# Reading mutations in an antibody Fv designed against ribosomal protein bS6

The target is small ribosomal subunit protein bS6 from Treponema denticola.

Target sequence: MRNYELMTVFPVEEDLYKPGIDALHSILADFGVQIKSEEPFGDRDLAYEIKKKTKGRYVLFNIEADPAKMIELDKRFKLITQMLTYLFVRLED

Starting Fv, numbered sequentially along each chain: VH: QVQLVQSGAEVKKPGASVKVSCKAFGYTFNHDVMHWVRQAPGQGLEWVGWIFQQYKLINYAQKFQGRVTMTRDTSISTAYMELSRLRSDDTAVYYCARRRTYDPEDVIWGQGTMVTVSS VL: DIQMTQSPSSVSASVGDRVTIACRASESISTKLNWYQQRPGKAPQLLIYAASSLRSGVPSRFSGSGSGTDFTLTINSLQPEDFATYYCQQNYTQPLTFGGGTKLEIK

Modelled complex:
Amino acid sequence: MRNYELMTVFPVEEDLYKPGIDALHSILADFGVQIKSEEPFGDRDLAYEIKKKTKGRYVLFNIEADPAKMIELDKRFKLITQMLTYLFVRLED
Amino acid sequence: QVQLVQSGAEVKKPGASVKVSCKAFGYTFNHDVMHWVRQAPGQGLEWVGWIFQQYKLINYAQKFQGRVTMTRDTSISTAYMELSRLRSDDTAVYYCARRRTYDPEDVIWGQGTMVTVSS
Amino acid sequence: DIQMTQSPSSVSASVGDRVTIACRASESISTKLNWYQQRPGKAPQLLIYAASSLRSGVPSRFSGSGSGTDFTLTINSLQPEDFATYYCQQNYTQPLTFGGGTKLEIK
């Protein structure tokens, strides 16, 4: 198990945001990922358009996950149509 | 061990700019949010904004929008806050404060920098 | 913006007393409330985060409680080093906002 930062960006519209973040939570649970913290970083303009959106809702997760599952986890994340983008950063301890 | 050291006191005239530095010692300069907070003489604390360099995210309080710029130079572990078009009511002690996102109690403050704006 | 209202603005107390400081948010902030202590001429220091979680190294005579809009900081059996100004601060939404402070003075 390793510690990761996961920065996620969702649409600001509630009817898109809620399904997106719920799908994210479900996938994290399916992979046995432990969410150590979940912190909103606010709604802001995107530097460039993503999935036809110009604004995004940023949510930062600190997670503990099995590195061996990260490739498959990434594939599942790409299927979340309501999530604009994401980035995993492995934390060094 | 872990320490933030800020630049020295400054005296400025109205309309000038000031750039306060905040140098980090004893930790790696990543995975943190650098806040800037000010305190006018005899007054309470006021949040100015933050920078999260890892994700190139910046947020300024609305009253400072357009006058403040927050930057970091990771090669020398230093954060900066620049405030332009200074007015007398910008006179305050300016603090930097670092918070790690994965440990809510891991917060450290610089010693503060007095900025005096007088004609 | 979320306004944070502290009361009282100052309090005089003696060593050994129990002091309670109130903080009210203008709208619900869940438990996203920090308490800071600021001694004269010093930077603020975090005492309590998440409304009730004591920072490591802070004496157990300090405690926090509350959720939603109403929060308290309690200091049991005041010590000489506790005479300072105390600030609450919400970290629920941007902009981050502080209470006006409570100055604790020796009687």
């Amino acid at each position: 198990m390793r510690n990761y930062e996961l920065m996620t960006v969702f649409p600001v519209e509630e009817d898109l945001y809620k399904p997106g973040i719920d799908a994210l939570h479900s996938i994290l649970a399916d992979f046995g990922v432990q969410i150590k913290s979940e912190e909103p970083f606010g709604d802001r303009d995107l530097a460039y358009e993503i999935k036809k959106k110009t604004k995004g809702r940023y949510v930062l997760f600190n997670i503990e996950a099995d590195p061996a599952k990260m490739i498959e986890l990434d594939k599942r994340f790409k299927l979340i149509t309501q999530m604009l983008t994401y980035l995993f950063v492995r934390l060094e301890d | 061990q872990v320490q933030l050291v800020q630049s020295g006191a400054e005296v400025k005239k109205p309309g000038a700019s000031v750039k306060v530095s905040c140098k980090a010692f004893g930790y790696t300069f990543n995975h943190d949010v650098m806040h800037w907070v000010r305190q006018a003489p005899g007054q309470g604390l006021e949040w100015v904004g933050w920078i999260f360099q890892q994700y190139k995210l910046i947020n300024y309080a609305q009253k400072f929008q357009g006058r403040v710029t927050m930057t970091r130079d990771t090669s020398i572990s230093t954060a900066y806050m620049e405030l332009s078009r200074l007015r007398s009511d910008d006179t305050a002690v300016y603090y930097c404060a670092r918070r790690r996102t994965y440990d809510p109690e891991d917060v450290i403050w610089g010693q503060g920098t007095m900025v005096t704006v007088s004609s | 913006d979320i306004q944070m209202t502290q009361s009282p603005s100052s309090v005089s107390a003696s060593v050994g007393d129990r002091v309670t400081i109130a903080c009210r948010a203008s709208e619900s902030i869940s438990t996203k409330l920090n308490w800071y202590q600021q001694r004269p001429g010093k930077a603020p220091q975090l005492l309590i985060y998440a409304a009730s979680s004591l920072r490591s190294g802070v004496p157990s005579r300090f405690s926090g409680s509350g959720s939603g809009t109403d929060f308290t900081l309690t200091i049991n059996s005041l010590q000489p080093e506790d005479f300072a100004t105390y600030y609450c601060q919400q970290n629920y939404t941007q902009p981050l906002t502080f209470g006006g402070g409570t100055k604790l003075e020796i009687k």

Every binding verdict comes from scoring a predicted interface, so structures and outcomes alike are computed, not measured.

## Round 1

Q: What does VH His31→Asn, in CDR-H1, do to the starting design?

A: It is predicted to be deleterious. His31 hydrogen-bonds to target Glu5 and lies against target Val89 and Leu91. The smaller asparagine may cover that patch less well, but the variant cannot be placed reliably enough to tell. The start remains the running best.

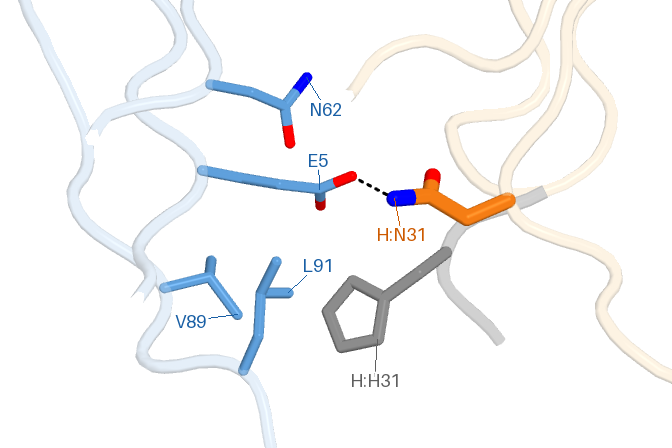
VH His31→Asn is shown near target Glu5, Val89 and Leu91, with the old side chain gray, the new one orange and target residues blue. The close-ups each come from a single predicted structure, whose polar contacts are dashed; a bond that most other predictions lack is treated as absent in the text.

## Round 2

Q: How does VH His31→Met fare alongside VH Phe52→Tyr in CDR-H2?

A: Predicted binding is weaker, and neither mutation is kept. Methionine lacks histidine's hydrogen-bond donor for target Glu5, while tyrosine brings a hydroxyl to where Phe52 meets the nonpolar target residues Phe41 and Leu60. Either could be costly, and the modelled complex is too uncertain to separate them.

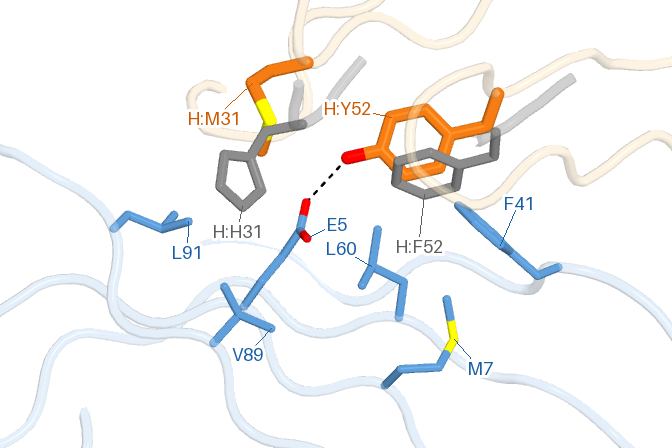
VH His31→Met and Phe52→Tyr appear with target Glu5, Phe41, Leu60 and Val89.

## Round 3

Q: What follows from pairing VH His31→Tyr with VH Leu57→Gln in CDR-H2?

A: The pair is computed to be strongly unfavorable and is dropped. Leu57 rests against target Arg44 and Tyr58, a contact that polar glutamine may suit poorly, and tyrosine may crowd the site of His31. With no dependable structure for the variant, both explanations are conjecture.

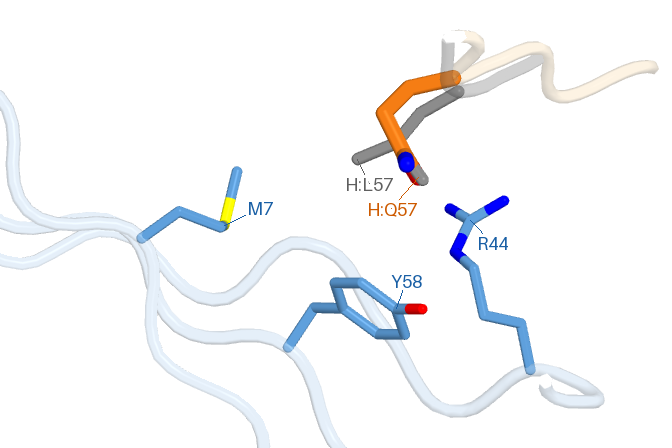
VH Leu57→Gln is overlaid on the earlier design's pose, beside target Met7, Arg44 and Tyr58.

## Round 4

Q: And if VH Leu57→Gln comes with VH Tyr55→Arg in the same loop?

A: This variant is predicted to bind far worse, so the start stands. Tyr55 hydrogen-bonds to target Glu5 and lays its ring against target Met7, Leu60 and Leu87. Arginine could pair with the glutamate but is probably a poor match for those hydrophobic neighbors. No clear binding mode emerges, and Gln57 may share the blame.

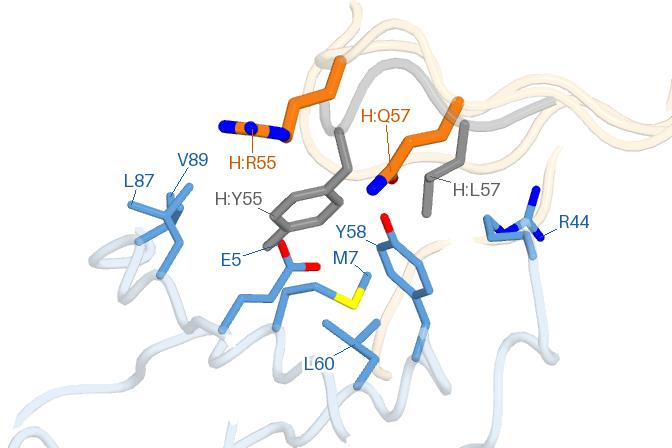
VH Tyr55→Arg and Leu57→Gln are superimposed on the earlier design's pose, with target Glu5, Met7, Arg44, Tyr58 and Leu60.

## Round 5

Q: What is the effect of VH Arg99→Gln in CDR-H3?

A: Predicted binding is much weaker, and arginine stays. Arg99 forms a salt bridge with target Glu39, which neutral glutamine cannot reproduce. Losing that charge pair is the likely cause, although the variant's placement is uncertain.

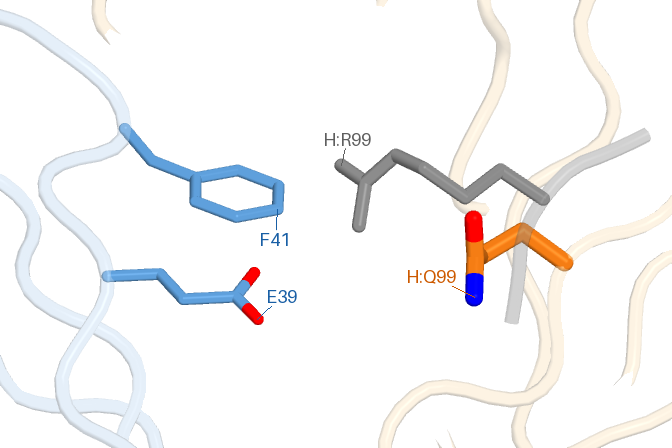
VH Arg99→Gln is drawn with target Glu39 and Phe41.

## Round 6

Q: How does the design respond to VL Gln94→Asp in CDR-L3?

A: The mutation is predicted to be beneficial and enters the running best. Neither residue touches the target consistently. Elsewhere, VH Gln54 gains contact with target Val89, while VH His31 loses its hydrogen bond to target Glu5 and VH Tyr102 leaves target Leu91. These shifts do not readily explain the gain.

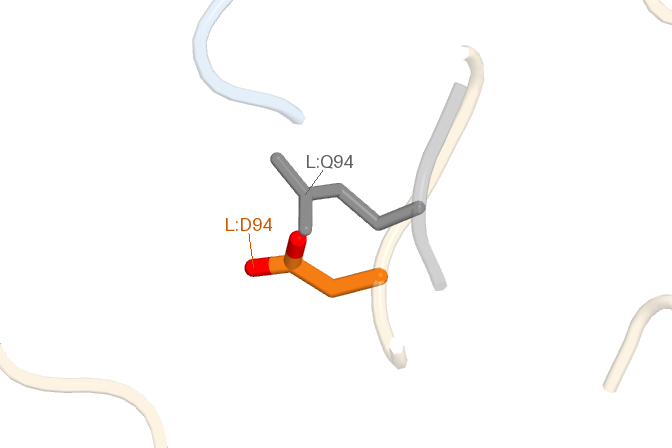
VL Gln94→Asp is shown with no target residue near enough to draw.

## Round 7

Q: With VL Asp94 in place, what does VH Trp50→Glu in CDR-H2 do?

A: It is far inferior by the score and is discarded. In the running best, Trp50 lies against target Phe41 and Arg44. Glutamate might attract the arginine, but it gives up the broad ring that presumably suits the phenylalanine. The prediction settles on no trustworthy arrangement.

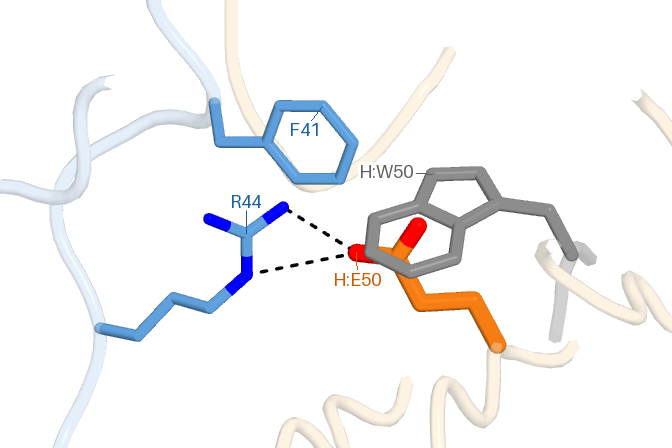
VH Trp50→Glu appears beside target Phe41 and Arg44.

## Round 8

Q: What happens when CDR-H3 takes both VH Arg99→Asn and VH Thr101→Asn?

A: The combination is predicted to be strongly deleterious and is not kept. Asn99 cannot form the salt bridge to target Glu39, and Asn101 replaces a threonine that touches target Leu60 and hydrogen-bonds to target Asn62. Round 5 suggests that the lost charge could suffice, but there is no reliable model to check.

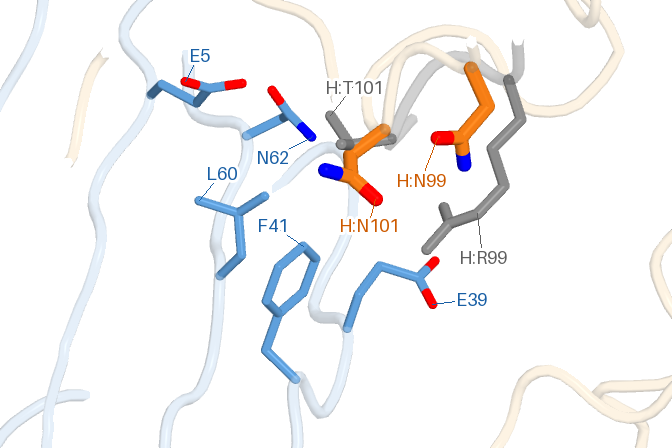
VH Arg99→Asn and Thr101→Asn are shown with target Glu39, Phe41, Leu60 and Asn62.

## Round 9

Q: Where does VH Thr28→Tyr, in CDR-H1, leave the design?

A: It is predicted to be neutral, so threonine remains. Thr28 only grazes target Glu92, whereas the larger tyrosine rests against it. VH Thr101 also gains a backbone hydrogen bond to target Ser37, while VH Gln54 loses touch with target Val89. These changes may offset one another.

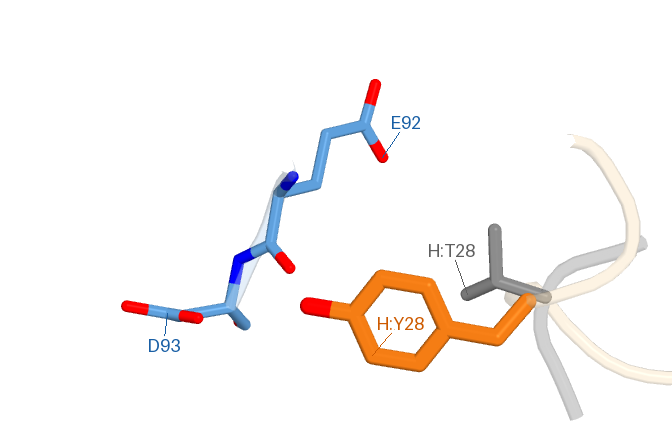
VH Thr28→Tyr is drawn near target Glu92 and Asp93.

## Round 10

Q: What comes of VH Gln54→Tyr in CDR-H2?

A: Predicted binding is much stronger, making this the running best. Both residues contact target Val89, but an aromatic ring plausibly covers the nonpolar valine better than a flexible amide does.

Neighboring changes may contribute. VH His31 regains its hydrogen bond to target Glu5 while losing contact with target Leu91, VH Tyr102 returns to that leucine, and VH Thr101 adds a backbone hydrogen bond to target Asn62.

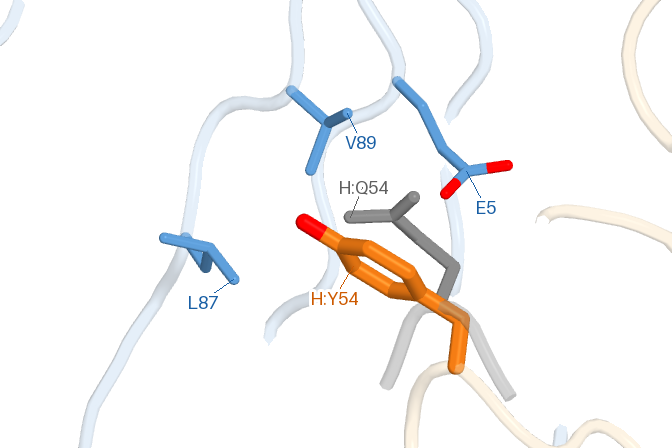
VH Gln54→Tyr appears with target Glu5, Leu87 and Val89.

## Round 11

Q: How does VL Leu96→Val, in CDR-L3, compare with the running best?

A: The two are level by the score, and the mutation is not adopted. Neither side chain has a lasting contact with the target, which may be why a smaller hydrophobic residue is tolerated.

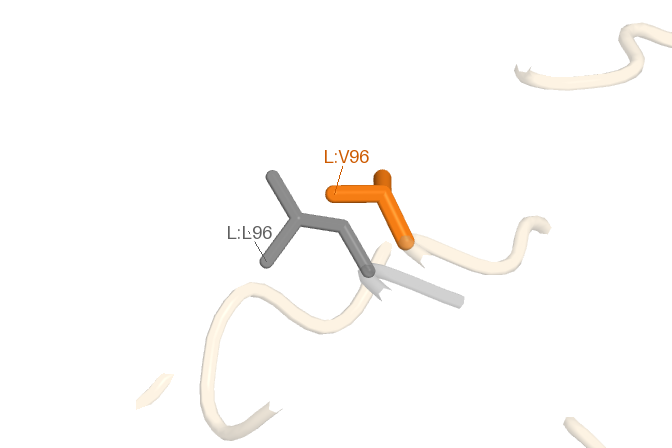
VL Leu96→Val is shown with no target residue within drawing range.

## Round 12

Q: What does VH His31→Asn do now, combined with VH Asp103→Arg in CDR-H3?

A: The pair is computed to be unfavorable and is set aside. Asn31 keeps the hydrogen bond to target Glu5 but loses histidine's packing against that residue and target Val89. Arg103 just brushes target Asp93, where Asp103 has no regular partner, and VH Thr101 loses its backbone hydrogen bond to target Asn62. Together with round 1, this suggests that VH position 31 needs packing as well as a donor, although Arg103 may also contribute.

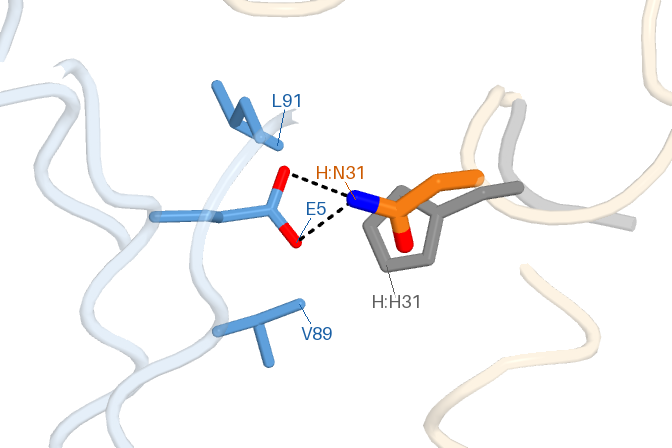
VH His31→Asn is drawn beside target Glu5, Val89 and Leu91.

## Round 13

Q: How does VH Thr101→Asn fare by itself?

A: It is predicted to bind far worse, so threonine is retained. Asparagine preserves the contacts with target Phe41 and Leu60 and the backbone hydrogen bond to target Asn62. What disappears is threonine's side-chain hydrogen bonding to target Glu5 and Asn62. The short hydroxyl apparently fits a geometry that the longer amide cannot match.

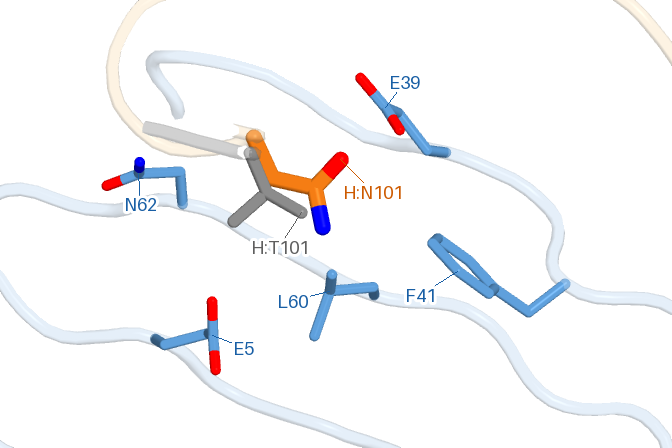
VH Thr101→Asn is shown among target Glu5, Phe41, Leu60 and Asn62.

## Round 14

Q: What about the next CDR-H3 position, with VH Tyr102→Arg?

A: Predicted binding is essentially unchanged, and tyrosine stays. Arginine maintains the contacts with target Asn62 and Leu91 and adds a salt bridge to target Asp93, while VH Phe52 loses contact with target Leu60. A charge pair at the target's chain end may be too exposed or mobile to add much, or the lost packing may cancel it.

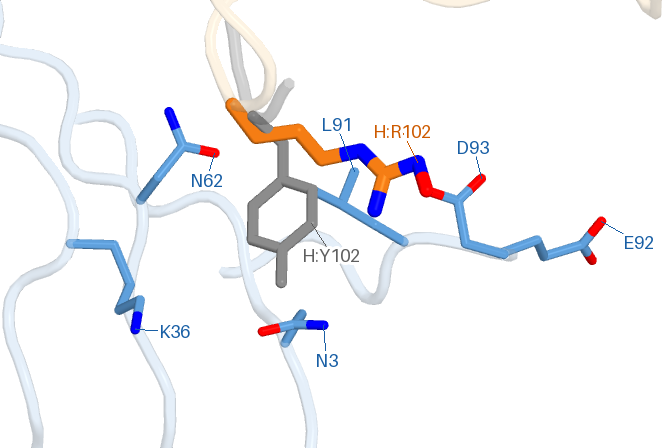
VH Tyr102→Arg appears with target Asn62, Leu91 and Asp93.

## Round 15

Q: What results from VL Pro95→Thr together with VL Leu96→Val in CDR-L3?

A: The variant is superior by the score, and both mutations join the running best. Neither position engages the target steadily, but neighboring VL Asp94 now lies against target Phe41 and Gly42. Replacing the rigid proline may let the loop settle closer. Since Val96 alone is predicted to be neutral in round 11, Thr95 seems responsible, either alone or in concert with it.

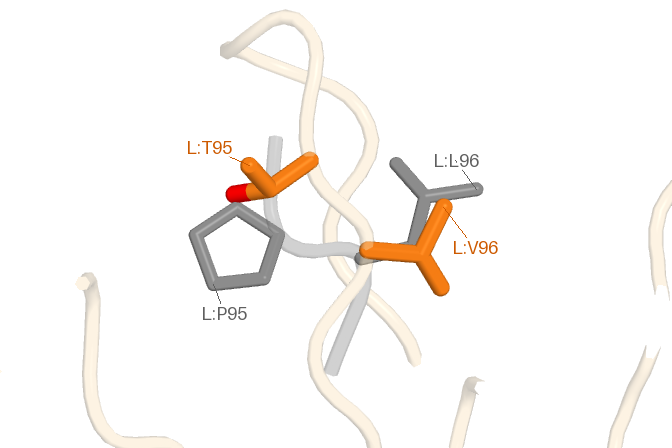
VL Pro95→Thr and Leu96→Val are shown with no target residue close enough to include.

## Round 16

Q: What does removing a hydroxyl through VH Tyr54→Phe do?

A: It is predicted to be neutral, and the running best keeps tyrosine. Phenylalanine still meets target Val89, though VH Thr101 loses contact with target Phe41. This points to the ring as the useful part of Tyr54.

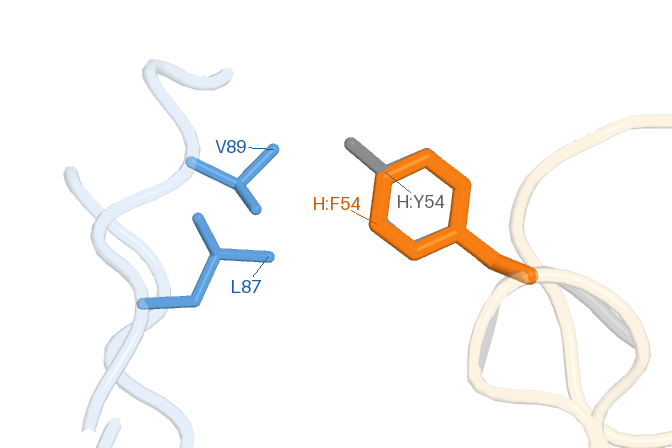
VH Tyr54→Phe is drawn with target Leu87 and Val89.

## Round 17

Q: How does the design take the longer acid of VL Asp94→Glu?

A: It is predicted to bind about equally well, so aspartate remains. Both acids lie against target Phe41 and Gly42, suggesting that this contact has room for an extra methylene.

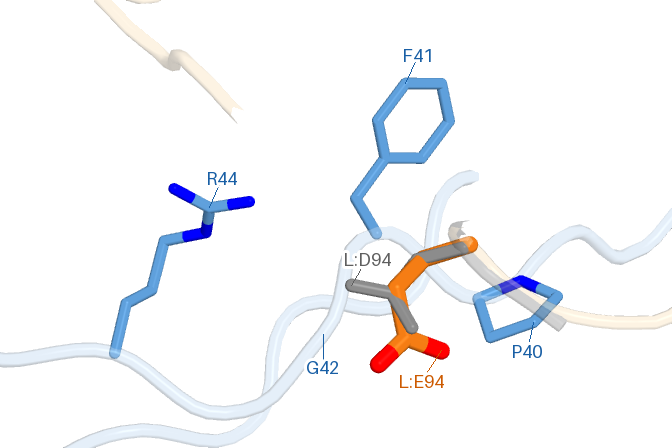
VL Asp94→Glu appears near target Pro40, Phe41, Gly42 and Arg44.

## Round 18

Q: What is the effect of a positive charge in CDR-H1, from VH Thr28→Lys?

A: The mutation is computed to make little difference and is not carried forward. Neither residue holds a contact with the target in this design. As in round 9, the position seems too peripheral to matter much.

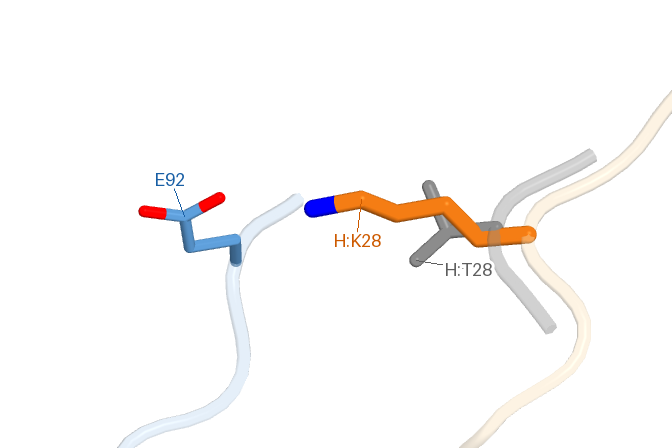
VH Thr28→Lys is shown with target Glu92.

## The overall best and what the predictions favor

The overall best is the design from round 15, which is predicted to bind far better than the start and has a confidently modelled interface. It carries VH Gln54→Tyr and VL Gln94→Asp, Pro95→Thr and Leu96→Val.

Final sequence: VH: QVQLVQSGAEVKKPGASVKVSCKAFGYTFNHDVMHWVRQAPGQGLEWVGWIFQYYKLINYAQKFQGRVTMTRDTSISTAYMELSRLRSDDTAVYYCARRRTYDPEDVIWGQGTMVTVSS VL: DIQMTQSPSSVSASVGDRVTIACRASESISTKLNWYQQRPGKAPQLLIYAASSLRSGVPSRFSGSGSGTDFTLTINSLQPEDFATYYCQQNYTDTVTFGGGTKLEIK

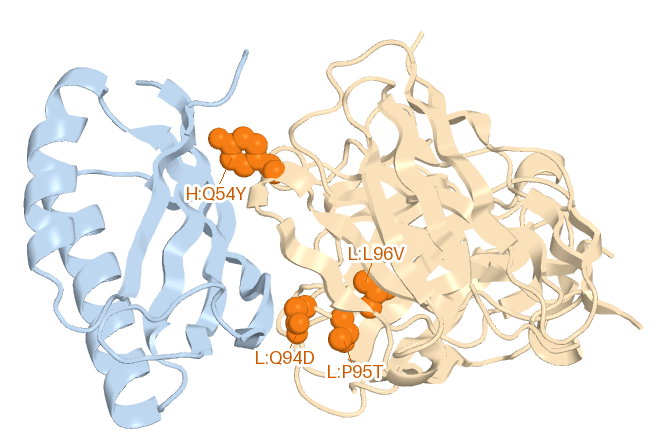
The whole final complex shows the target in pale blue and the binder in pale orange, with side chains that differ from the start as orange spheres.

The predictions favor a binder that covers the target's strands with aromatic and hydrophobic side chains, mostly from VH. VH Val33, Trp50, Phe52 and Leu57 gather around target Phe41, and the backbone of VH Ile58 hydrogen-bonds to target Arg44. VH Tyr55 covers target Met7, while either tyrosine or phenylalanine at VH 54 suits target Val89.

They also favor well-placed polar partners: VH Arg99 opposite target Glu39, VH Thr101 linking target Glu5 and Asn62, and VH His31 and Tyr55 both bonding to and lying against that same Glu5. In VL, the preference is for an acid at 94 followed by Thr95 and Val96, perhaps for the loop shape they allow.

The substitutions to avoid are those that neutralize VH Arg99, put an acid in place of VH Trp50, or exchange VH His31 or Thr101 for asparagine. The evidence against changing VH Phe52, Tyr55 and Leu57 is less direct, since they are altered only in pairs. Extra contacts with the target's tail, from VH 28 or 102, bring no clear predicted gain.